The target was a DUF1488 domain-containing protein from Ancylobacter, possibly a single domain of it.

Target sequence: MVLHHSAMPADDLPDSREIRFRLRGDKDLITCLVGWDVLDRLGDSEAASRADRLARFEEHRTGIEAAAMRKIDTSGAPDGVLRLKAADILQQ

Its site combined one face of a helix, an adjacent strand and the loop at the N-terminus. The binder was a nanobody (VHH), numbered here sequentially along the chain, as is the target.

Starting nanobody: EVQLVESGGGVVQPGGSLRLSCVASRITGPIDVVAWYRQTPGNQRDWLATISLKGRTLYADSVKGRFTVSRDNAKNTVYLQMNSLRPEDTALYYCRDMITKYWGQGTLVTVSS

Here is the predicted structure of the unmutated complex.
């Protein structure tokens, strides 16, 4: 399955304290969610604003997407939704 | 710990093609998620494409349709096929293990008439 980088910007979701981004598959979109807590750990500080949080996501985007692709390999995304936890992204 | 060695770079005319290889060693199984990047002098490394262990791929818009990433797990090798090359593709090309964050040493691609 070939996944494509969606051209759409990531969304900050304050109600759930997550960033949402999408990976496009051949027939569908996979919605990926990464928590604010993971982004705070990636940046070693709590992000000061929505804009700062989205910028931090973009700075780390390629690593986050790689972790998403690996998690799709191991667990799939049969509902079209993938949640990324700290362990998925911050492993050594 | 993991060691990555890129090869296949060289000089090619515009419109030409090259196939880069990234061979992984010092690892007890197939390398997992790997990405290709390139770098021009004075600039950050630009992400190009990522391939997962099972062969799922993701491409930057700038190279979509011209570059294809693939892998041969028996050889622990990831490839970047580059077609329709342009002078702006001139750069040092790196592969990266996206799990360990380790970089290869790079291979130079020069596209000139």
């Amino acid at each position: 399955m070939v996944l494509h980088h969606s051209a759409m910007p990531a969304d900050d979701l304050p109600d759930s304290r997550e960033i949402r981004f999408r990976l496009r598959g051949d027939k569908d979109l996979i919605t990926c969610l990464v928590g604010w807590d993971v982004l705070d750990r990636l940046g070693d500080s709590e992000a000061a604003s929505r804009a700062d949080r989205l910028a931090r996501f973009e700075e780390h985007r390629t690593g986050i997407e790689a972790a998403a692709m690996r998690k799709i390999d191991t667990s799939g995304a049969p509902d079209g939704v993938l949640r990324l936890k700290a362990a998925d992204i911050l492993q050594q | 710990e993991v060691q990555l060695v890129e090869s296949g770079g060289g000089v090619v005319q515009p419109g030409g093609s090259l196939r880069l290889s990234c061979v992984a060693s010092r690892i007890t199984g197939p390398i997992d998620v790997v990405a290709w990047y390139r770098q021009t002098p004075g600039n950050q490394r630009d992400w190009l494409a990522t391939i997962s262990l099972k062969g799922r791929t993701l491409y930057a818009d700038s190279v979509k349709g011209r570059f294809t990433v693939s892998r041969d797990n028996a050889k622990n090798t990831v490839y970047l096929q580059m077609n329709s090359l342009r002078p702006e593709d001139t750069a040092l090309y790196y592969c990266r293990d996206m799990i360990t964050k380790y970089w290869g040493q790079g291979t130079l691609v020069t596209v000139s008439s």

The helix presented Thr62, Gly63, Glu65, Ala66, Met69, Arg70 and Asp73, the strand contributed Leu23, and the loop ran from Met1 to His5. Every structure and every change in binding came from computation, not measurement. Each design was made from the running best and compared with it, beginning with the starting nanobody.

The first design changed the binder's Leu58 to Val in CDR2 and Met98 to Tyr in CDR3. Leu58 had lain among the target's Leu3, His4, His5, Leu23, Glu65 and Met69, with a backbone hydrogen bond to Leu3, while Met98 had touched Ala66. The variant was predicted to bind far worse and could not be placed reliably on the target. Valine may have underfilled its space, or tyrosine crowded the helix, but the two effects could not be separated.

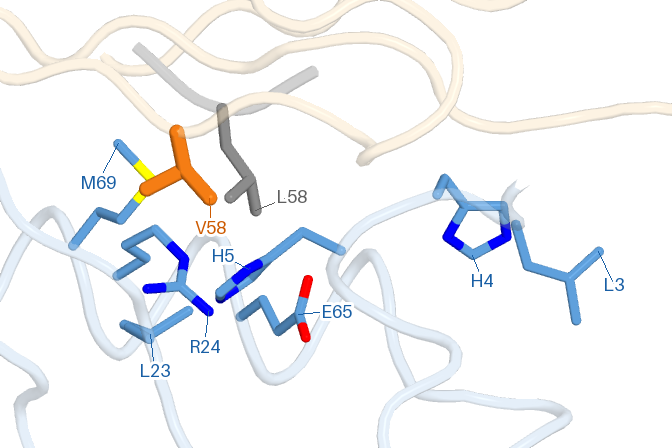
Leu58 to Val near the target's Leu3, Leu23, Glu65 and Met69, with the old side chain gray, the new one orange and target residues blue. These views use one predicted model apiece and draw its polar contacts as dashes; the discussion ignores those that don't recur across predictions.

Next came Ser52 to Arg with Arg56 to Ile, both in CDR2. Ser52 had touched the target's Met69 and hydrogen-bonded to Asp73. Arg56 had lain along Met1, Leu3 and Ile72 and formed a salt bridge with Asp73. With both substitutions, the binder was expected to grip about as tightly as the running best. It sat differently, however, with Arg52 salt-bridged to the target's Asp28 and Ile56 against the same residue. The tie therefore said little about either side chain in the original pose, and neither was kept.

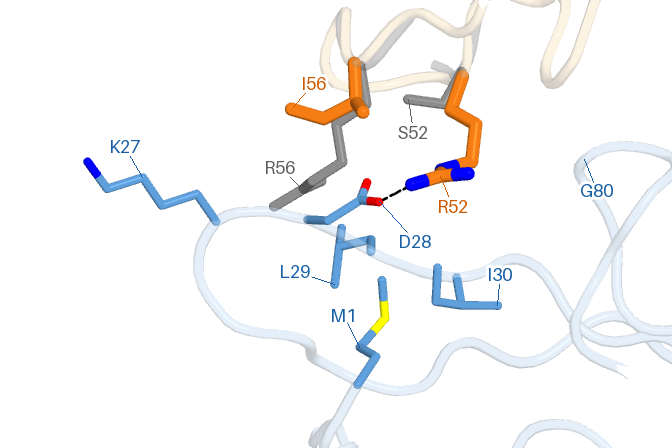
Ser52 to Arg and Arg56 to Ile near the target's Lys27, Asp28 and Ile30, with the old binder laid onto the new pose.

In CDR1, Val33 to Thr altered a side chain that had rested on the target's Ala66 and Arg70. The prediction left the running best as the better binder. Threonine reached the same residues, so the contacts did not explain the loss. Exchanging a methyl group for a hydroxyl may have carried a desolvation cost in this setting.

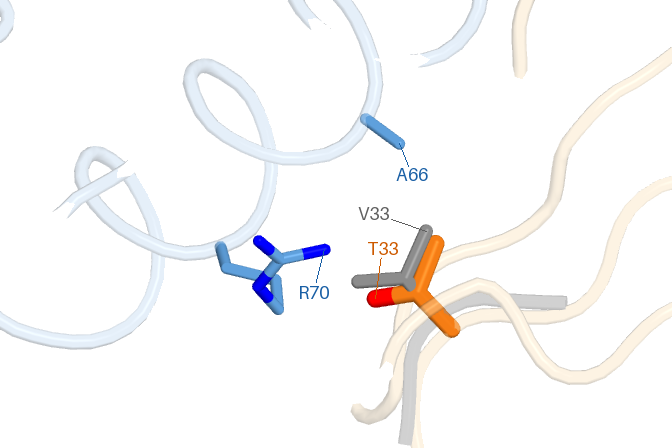
Val33 to Thr beside the target's Ala66 and Arg70.

The neighbouring Asp32 was then changed to Glu. It had leaned on the target's Arg70 and formed a salt bridge with it, while lying near the like charge of Asp73. The computed result for binding was parity with the running best. Glu32 retained the salt bridge and avoided Asp73, but no longer nestled against Arg70. These small differences may have cancelled, and aspartate stayed.

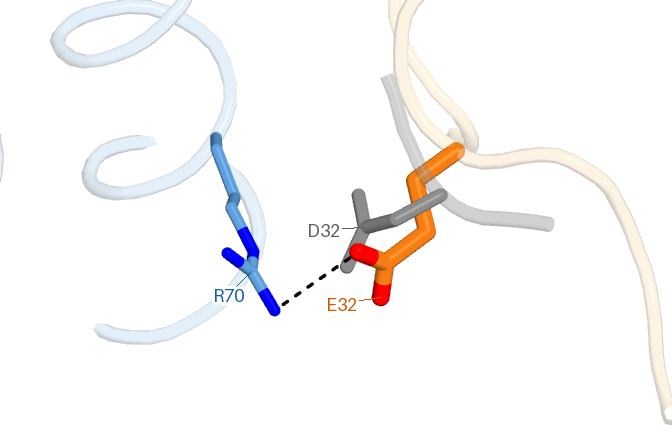
Asp32 to Glu beside the target's Arg70.

Ile99 to Phe replaced a CDR3 residue whose only partner had been the target's Arg70. Predicted affinity rose. The phenyl ring spread over Ala66 and Ala67 as well as Arg70, probably covering more of the flat surface that small alanine side chains leave on a helix. This design became the running best.

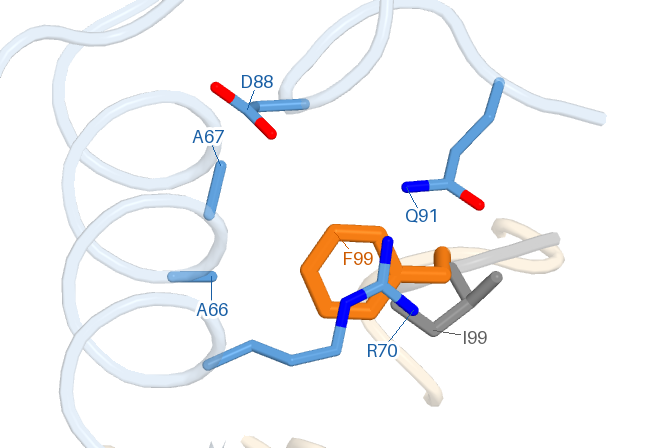
Ile99 to Phe near the target's Ala66, Ala67 and Arg70.

The following design combined Val33 to Thr with Phe99 to Arg. Val33 had by then touched only the target's Ala66, and Phe99 had covered Ala66, Ala67 and Arg70. With the pair in the sequence, modelled affinity was higher, and both were carried forward. Thr33 met Ala66 and Arg70, while Arg99 lay against Arg70 and made a backbone hydrogen bond to the target's Gln91. The gain came despite the binder's Asp32 losing its salt bridge and Met98 losing a contact with Thr62. Thr33 had been unfavorable earlier, but Arg99 was never tried alone, so neither could take the credit.

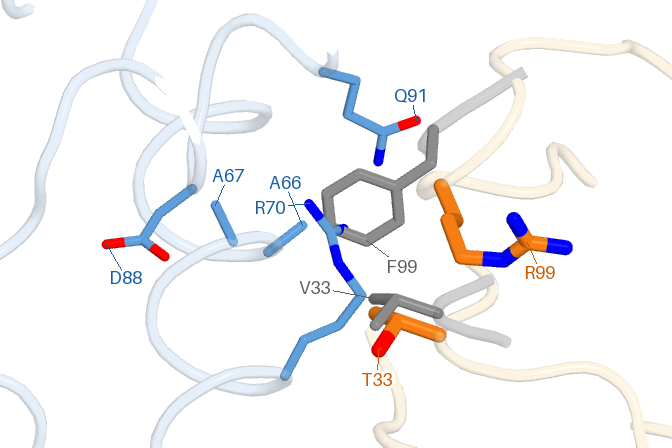
Val33 to Thr and Phe99 to Arg near the target's Ala66, Arg70 and Gln91.

Ser52 to Trp put a large ring where the binder's serine had touched Met69 and hydrogen-bonded to Asp73 on the target. This variant probably bound far worse, according to the prediction, and no dependable complex emerged. An indole was likely too bulky to fit so close to the helix, and the serine hydroxyl was gone as well.

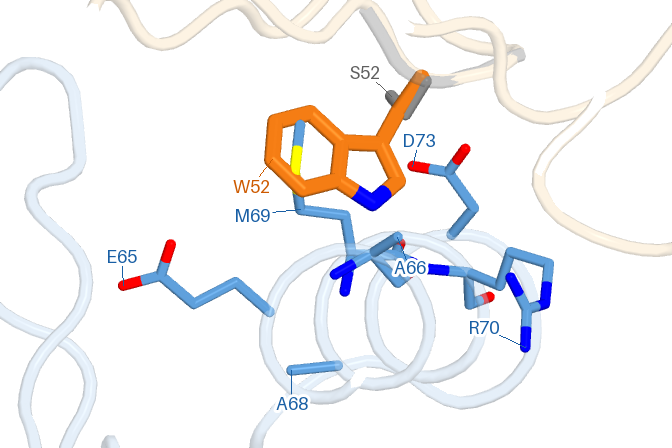
Ser52 to Trp laid onto the earlier design's pose, near the target's Met69, Arg70 and Asp73.

Leu58 to Lys was paired with Met98 to Ile. The leucine had sat against the target's Leu23, Glu65 and Met69, and the methionine against Ala66. The binder's computed grip was far looser than that of the running best. It moved to another pose, with Lys58 at the target's Glu59 and Ile98 against Ala51, Leu54, Ala55 and Glu58. A charge in leucine's largely nonpolar seat could have displaced it, although Ile98 may have contributed.

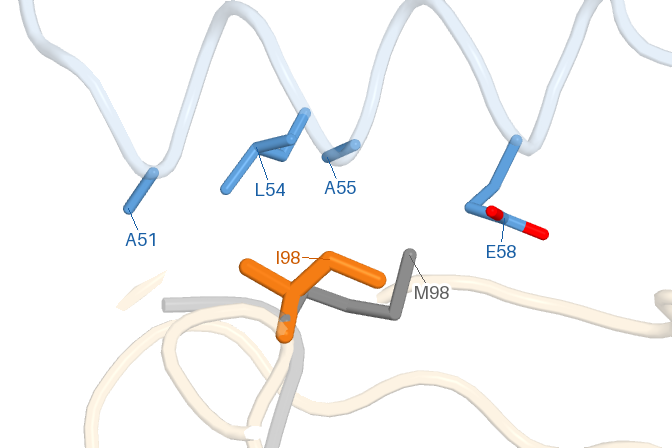
Met98 to Ile near the target's Ala51, Leu54, Ala55 and Glu58, with the old binder laid onto the new pose.

Ser52 to Leu offered a medium-sized hydrophobic group in place of the hydroxyl beside the target's Met69 and Asp73. The running best was predicted to remain much the better binder, and the variant's placement was uncertain. Leucine might have suited methionine, but its side chain could not hydrogen-bond to aspartate and probably needed more room than was available.

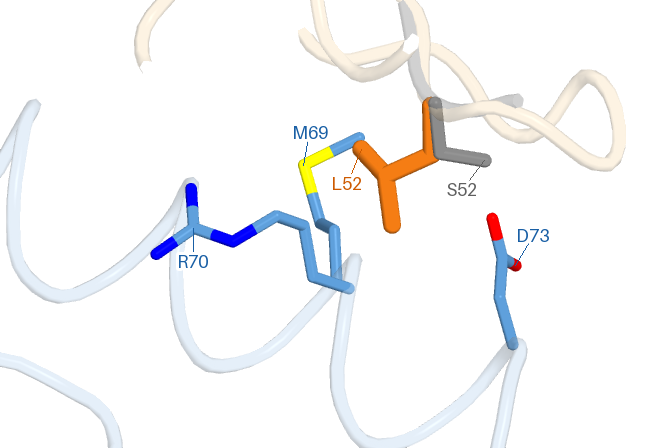
Ser52 to Leu laid onto the earlier design's pose, near the target's Met69, Arg70 and Asp73.

Another design joined Leu58 to Arg with Tyr59 to Phe. Leu58 had engaged the target's Leu23, Glu65 and Met69, whereas the binder's Tyr59 had no lasting partner. The predicted result was a large loss of binding relative to the running best. The nanobody shifted, with Arg58 lying against the target's Glu59 in a salt bridge and Phe59 still unengaged. That ion pair apparently could not make up for the original interface.

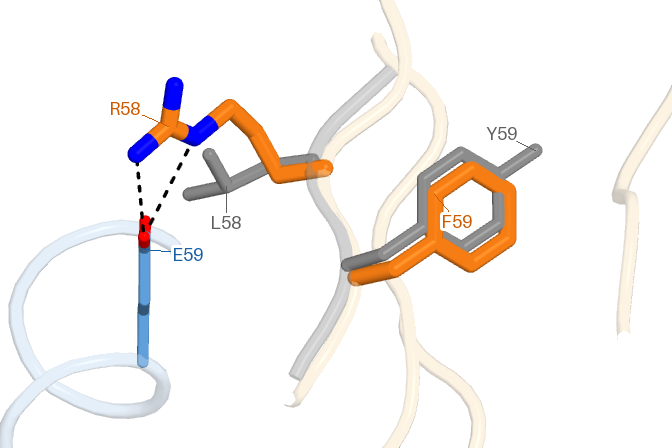
Leu58 to Arg and Tyr59 to Phe with the target's Glu59, the old binder laid onto the new pose.

Leu58 to His was tested by itself, again replacing the side chain that met the target's Leu23, Glu65 and Met69. Computed affinity fell sharply, and no trustworthy pose was found. A flat, polar imidazole was probably a poor substitute for a branched aliphatic group between the target's leucine and methionine.

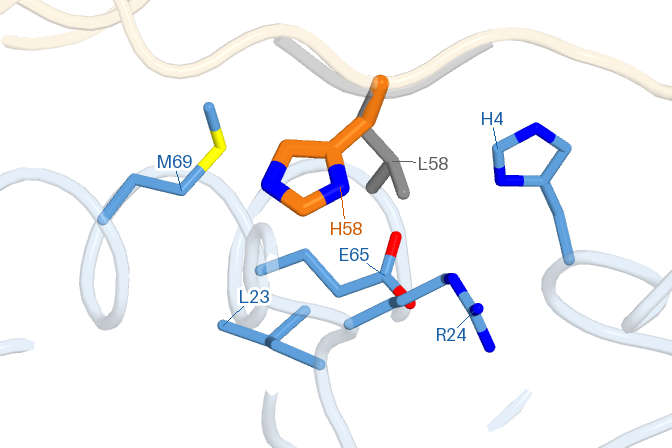
Leu58 to His laid onto the earlier design's pose, near the target's Leu23, Glu65 and Met69.

Tyr59 to Trp enlarged a CDR2 residue that had made no consistent contact with the target. Predicted affinity was essentially unchanged. Trp59 formed a backbone-to-backbone hydrogen bond with the target's His5, while the binder's framework Lys64 lost its hydrogen bond to His4. The exchange seemed roughly even, and tyrosine was retained.

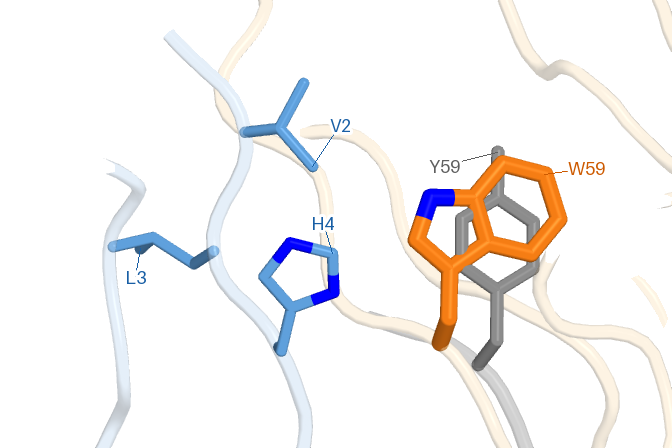
Tyr59 to Trp near the target's Val2, Leu3 and His4.

Ser52 to Asn was then combined with Tyr59 to Lys. The serine had contacted the target's Met69 and Asp73, and the tyrosine had lacked a regular partner. The variant was modelled as binding far worse, without a credible arrangement on the target. Asparagine can donate hydrogen bonds, so its extra size may have mattered, in keeping with the leucine and tryptophan results. An effect of Lys59 could not be excluded.

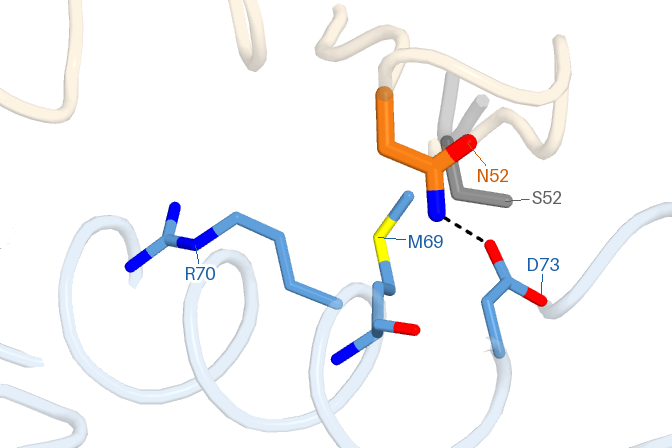
Ser52 to Asn near the target's Met69, Arg70 and Asp73.

Leu58 to Arg returned as a single substitution at the position facing the target's Leu23, Glu65 and Met69. The binder was expected to hold the target far more loosely than the running best did, and its position was unresolved. Arginine was thus enough to cause a large predicted loss without Phe59. Even with Glu65 nearby, the position appeared to need nonpolar fit more than an opposite charge.

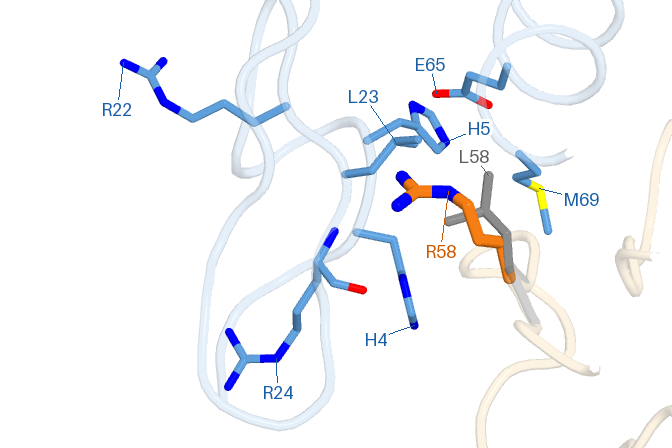
Leu58 to Arg laid onto the earlier design's pose, near the target's Leu23, Arg24, Glu65 and Met69.

Tyr59 to Asn put a small amide in place of the binder's unengaged ring. In the prediction, this design matched the running best. Asn59 only grazed the target's His5 and Ser6, and the binder's Lys64 lost both its hydrogen bond and its close contact with His4. Together with the tryptophan result, this suggested that side chain 59 contributed little. The substitution was not adopted.

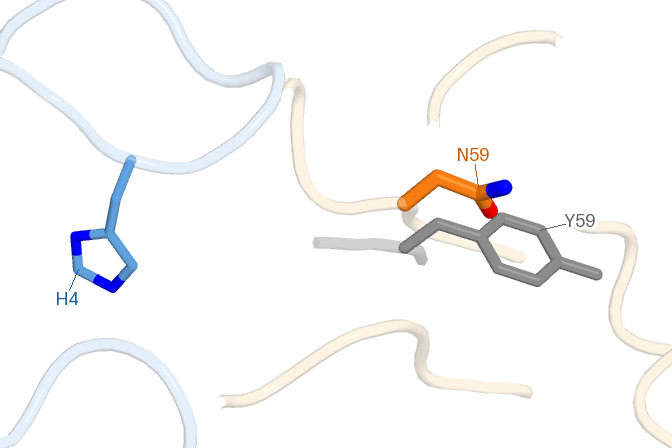
Tyr59 to Asn near the target's His4.

Arg56 to Thr shortened a CDR2 side chain that, in the running best, had touched only the target's Ile72. The computed outcome was a gain in binding. Thr56 settled against Met1, Leu3 and Met69, bridging the N-terminal loop and the helix. A compact, uncharged residue probably suited this hydrophobic cluster better than a long arginine that no longer held its starting salt bridge to Asp73. This became the running best.

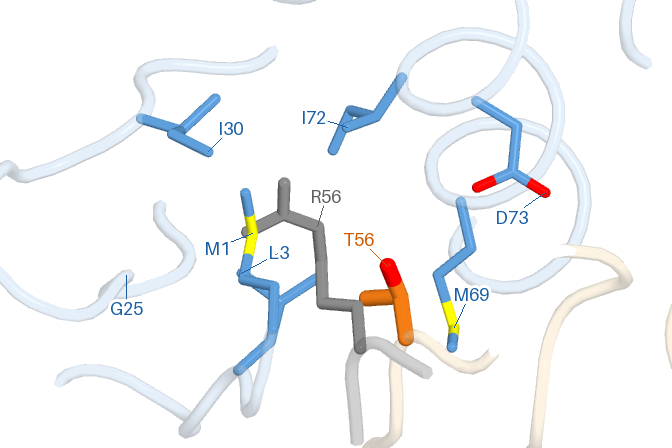
Arg56 to Thr among the target's Met1, Leu3, Met69 and Ile72.

Asp32 to Tyr introduced an aromatic ring where the CDR1 aspartate had rested against the target's Arg70. Predicted affinity fell. Tyr32 still touched Arg70, and the binder's Tyr59 gained a backbone hydrogen bond to Leu3 and a contact with His4. Along the helix, however, Thr33 left Ala66, Tyr37 lost its hydrogen bond to Thr62, and Lys54 lost a backbone hydrogen bond to Asp73. The ring may have tilted the nanobody toward the N-terminal loop at the expense of the helix.

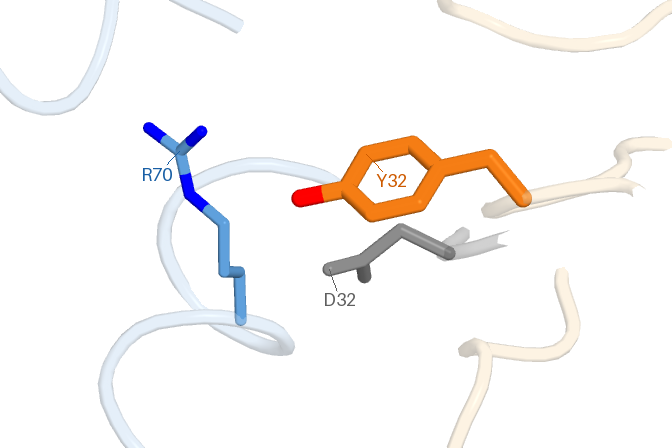
Asp32 to Tyr beside the target's Arg70.

Thr50 to Arg was made together with Leu53 to Thr, both in CDR2. Thr50 had pressed against the target's Met69, and Leu53 had hydrogen-bonded through its backbone to Asp73. Modelled affinity was far lower, and the complex could not be defined with confidence. Arginine may have been too large and charged for the space over Met69, but Thr53 could also have disturbed the loop.

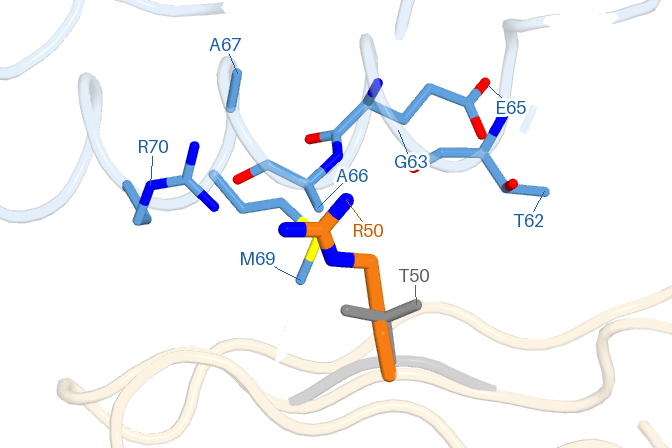
Thr50 to Arg laid onto the earlier design's pose, near the target's Glu65, Ala66 and Met69.

The best design overall carried Val33 to Thr, Arg56 to Thr and Ile99 to Arg, the last reached by way of phenylalanine. It was predicted to bind far better than the starting nanobody, with a confidently modelled interface.

Final nanobody: EVQLVESGGGVVQPGGSLRLSCVASRITGPIDTVAWYRQTPGNQRDWLATISLKGTTLYADSVKGRFTVSRDNAKNTVYLQMNSLRPEDTALYYCRDMRTKYWGQGTLVTVSS

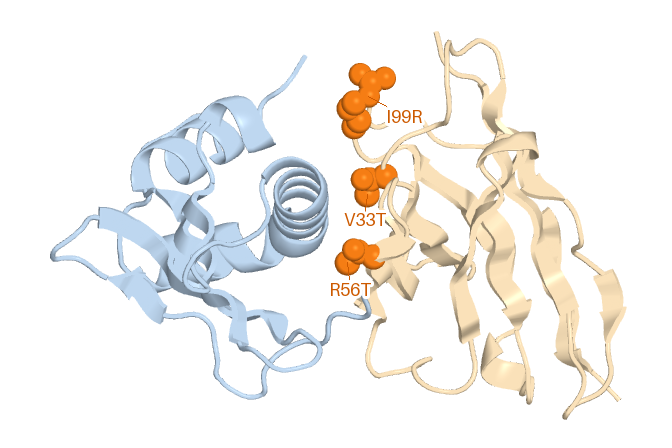
The final complex, with the target pale blue, the binder pale orange and side chains that differ from the start as orange spheres.

The predictions favored a binder whose CDR2 fitted closely between the target's helix and N-terminal loop. Position 58 wanted leucine against Leu3, Leu23 and Met69, and position 52 wanted a small serine hydrogen-bonded to Asp73, alongside backbone bonds from residues 53 and 54. Compact threonine suited position 56, next to Thr50 on Met69 and the backbone of Thr57 paired with Met1 and Leu3. The binder's framework residues Tyr37, Trp47 and Lys64 reached Thr62, His5 and His4 respectively, though they were never varied.

Around the target's Ala66 and Arg70, the models favored keeping Met98 and accepted either acidic residue at 32. They preferred Thr33 when it came with Arg99, although Arg99 showed no steady contact in the final complex. Position 59 tolerated both large and small side chains, without benefit. The changes to avoid, as predicted, were polar or charged residues at 58, larger residues at 52, tyrosine at 32, and arginine at 50 paired with threonine at 53.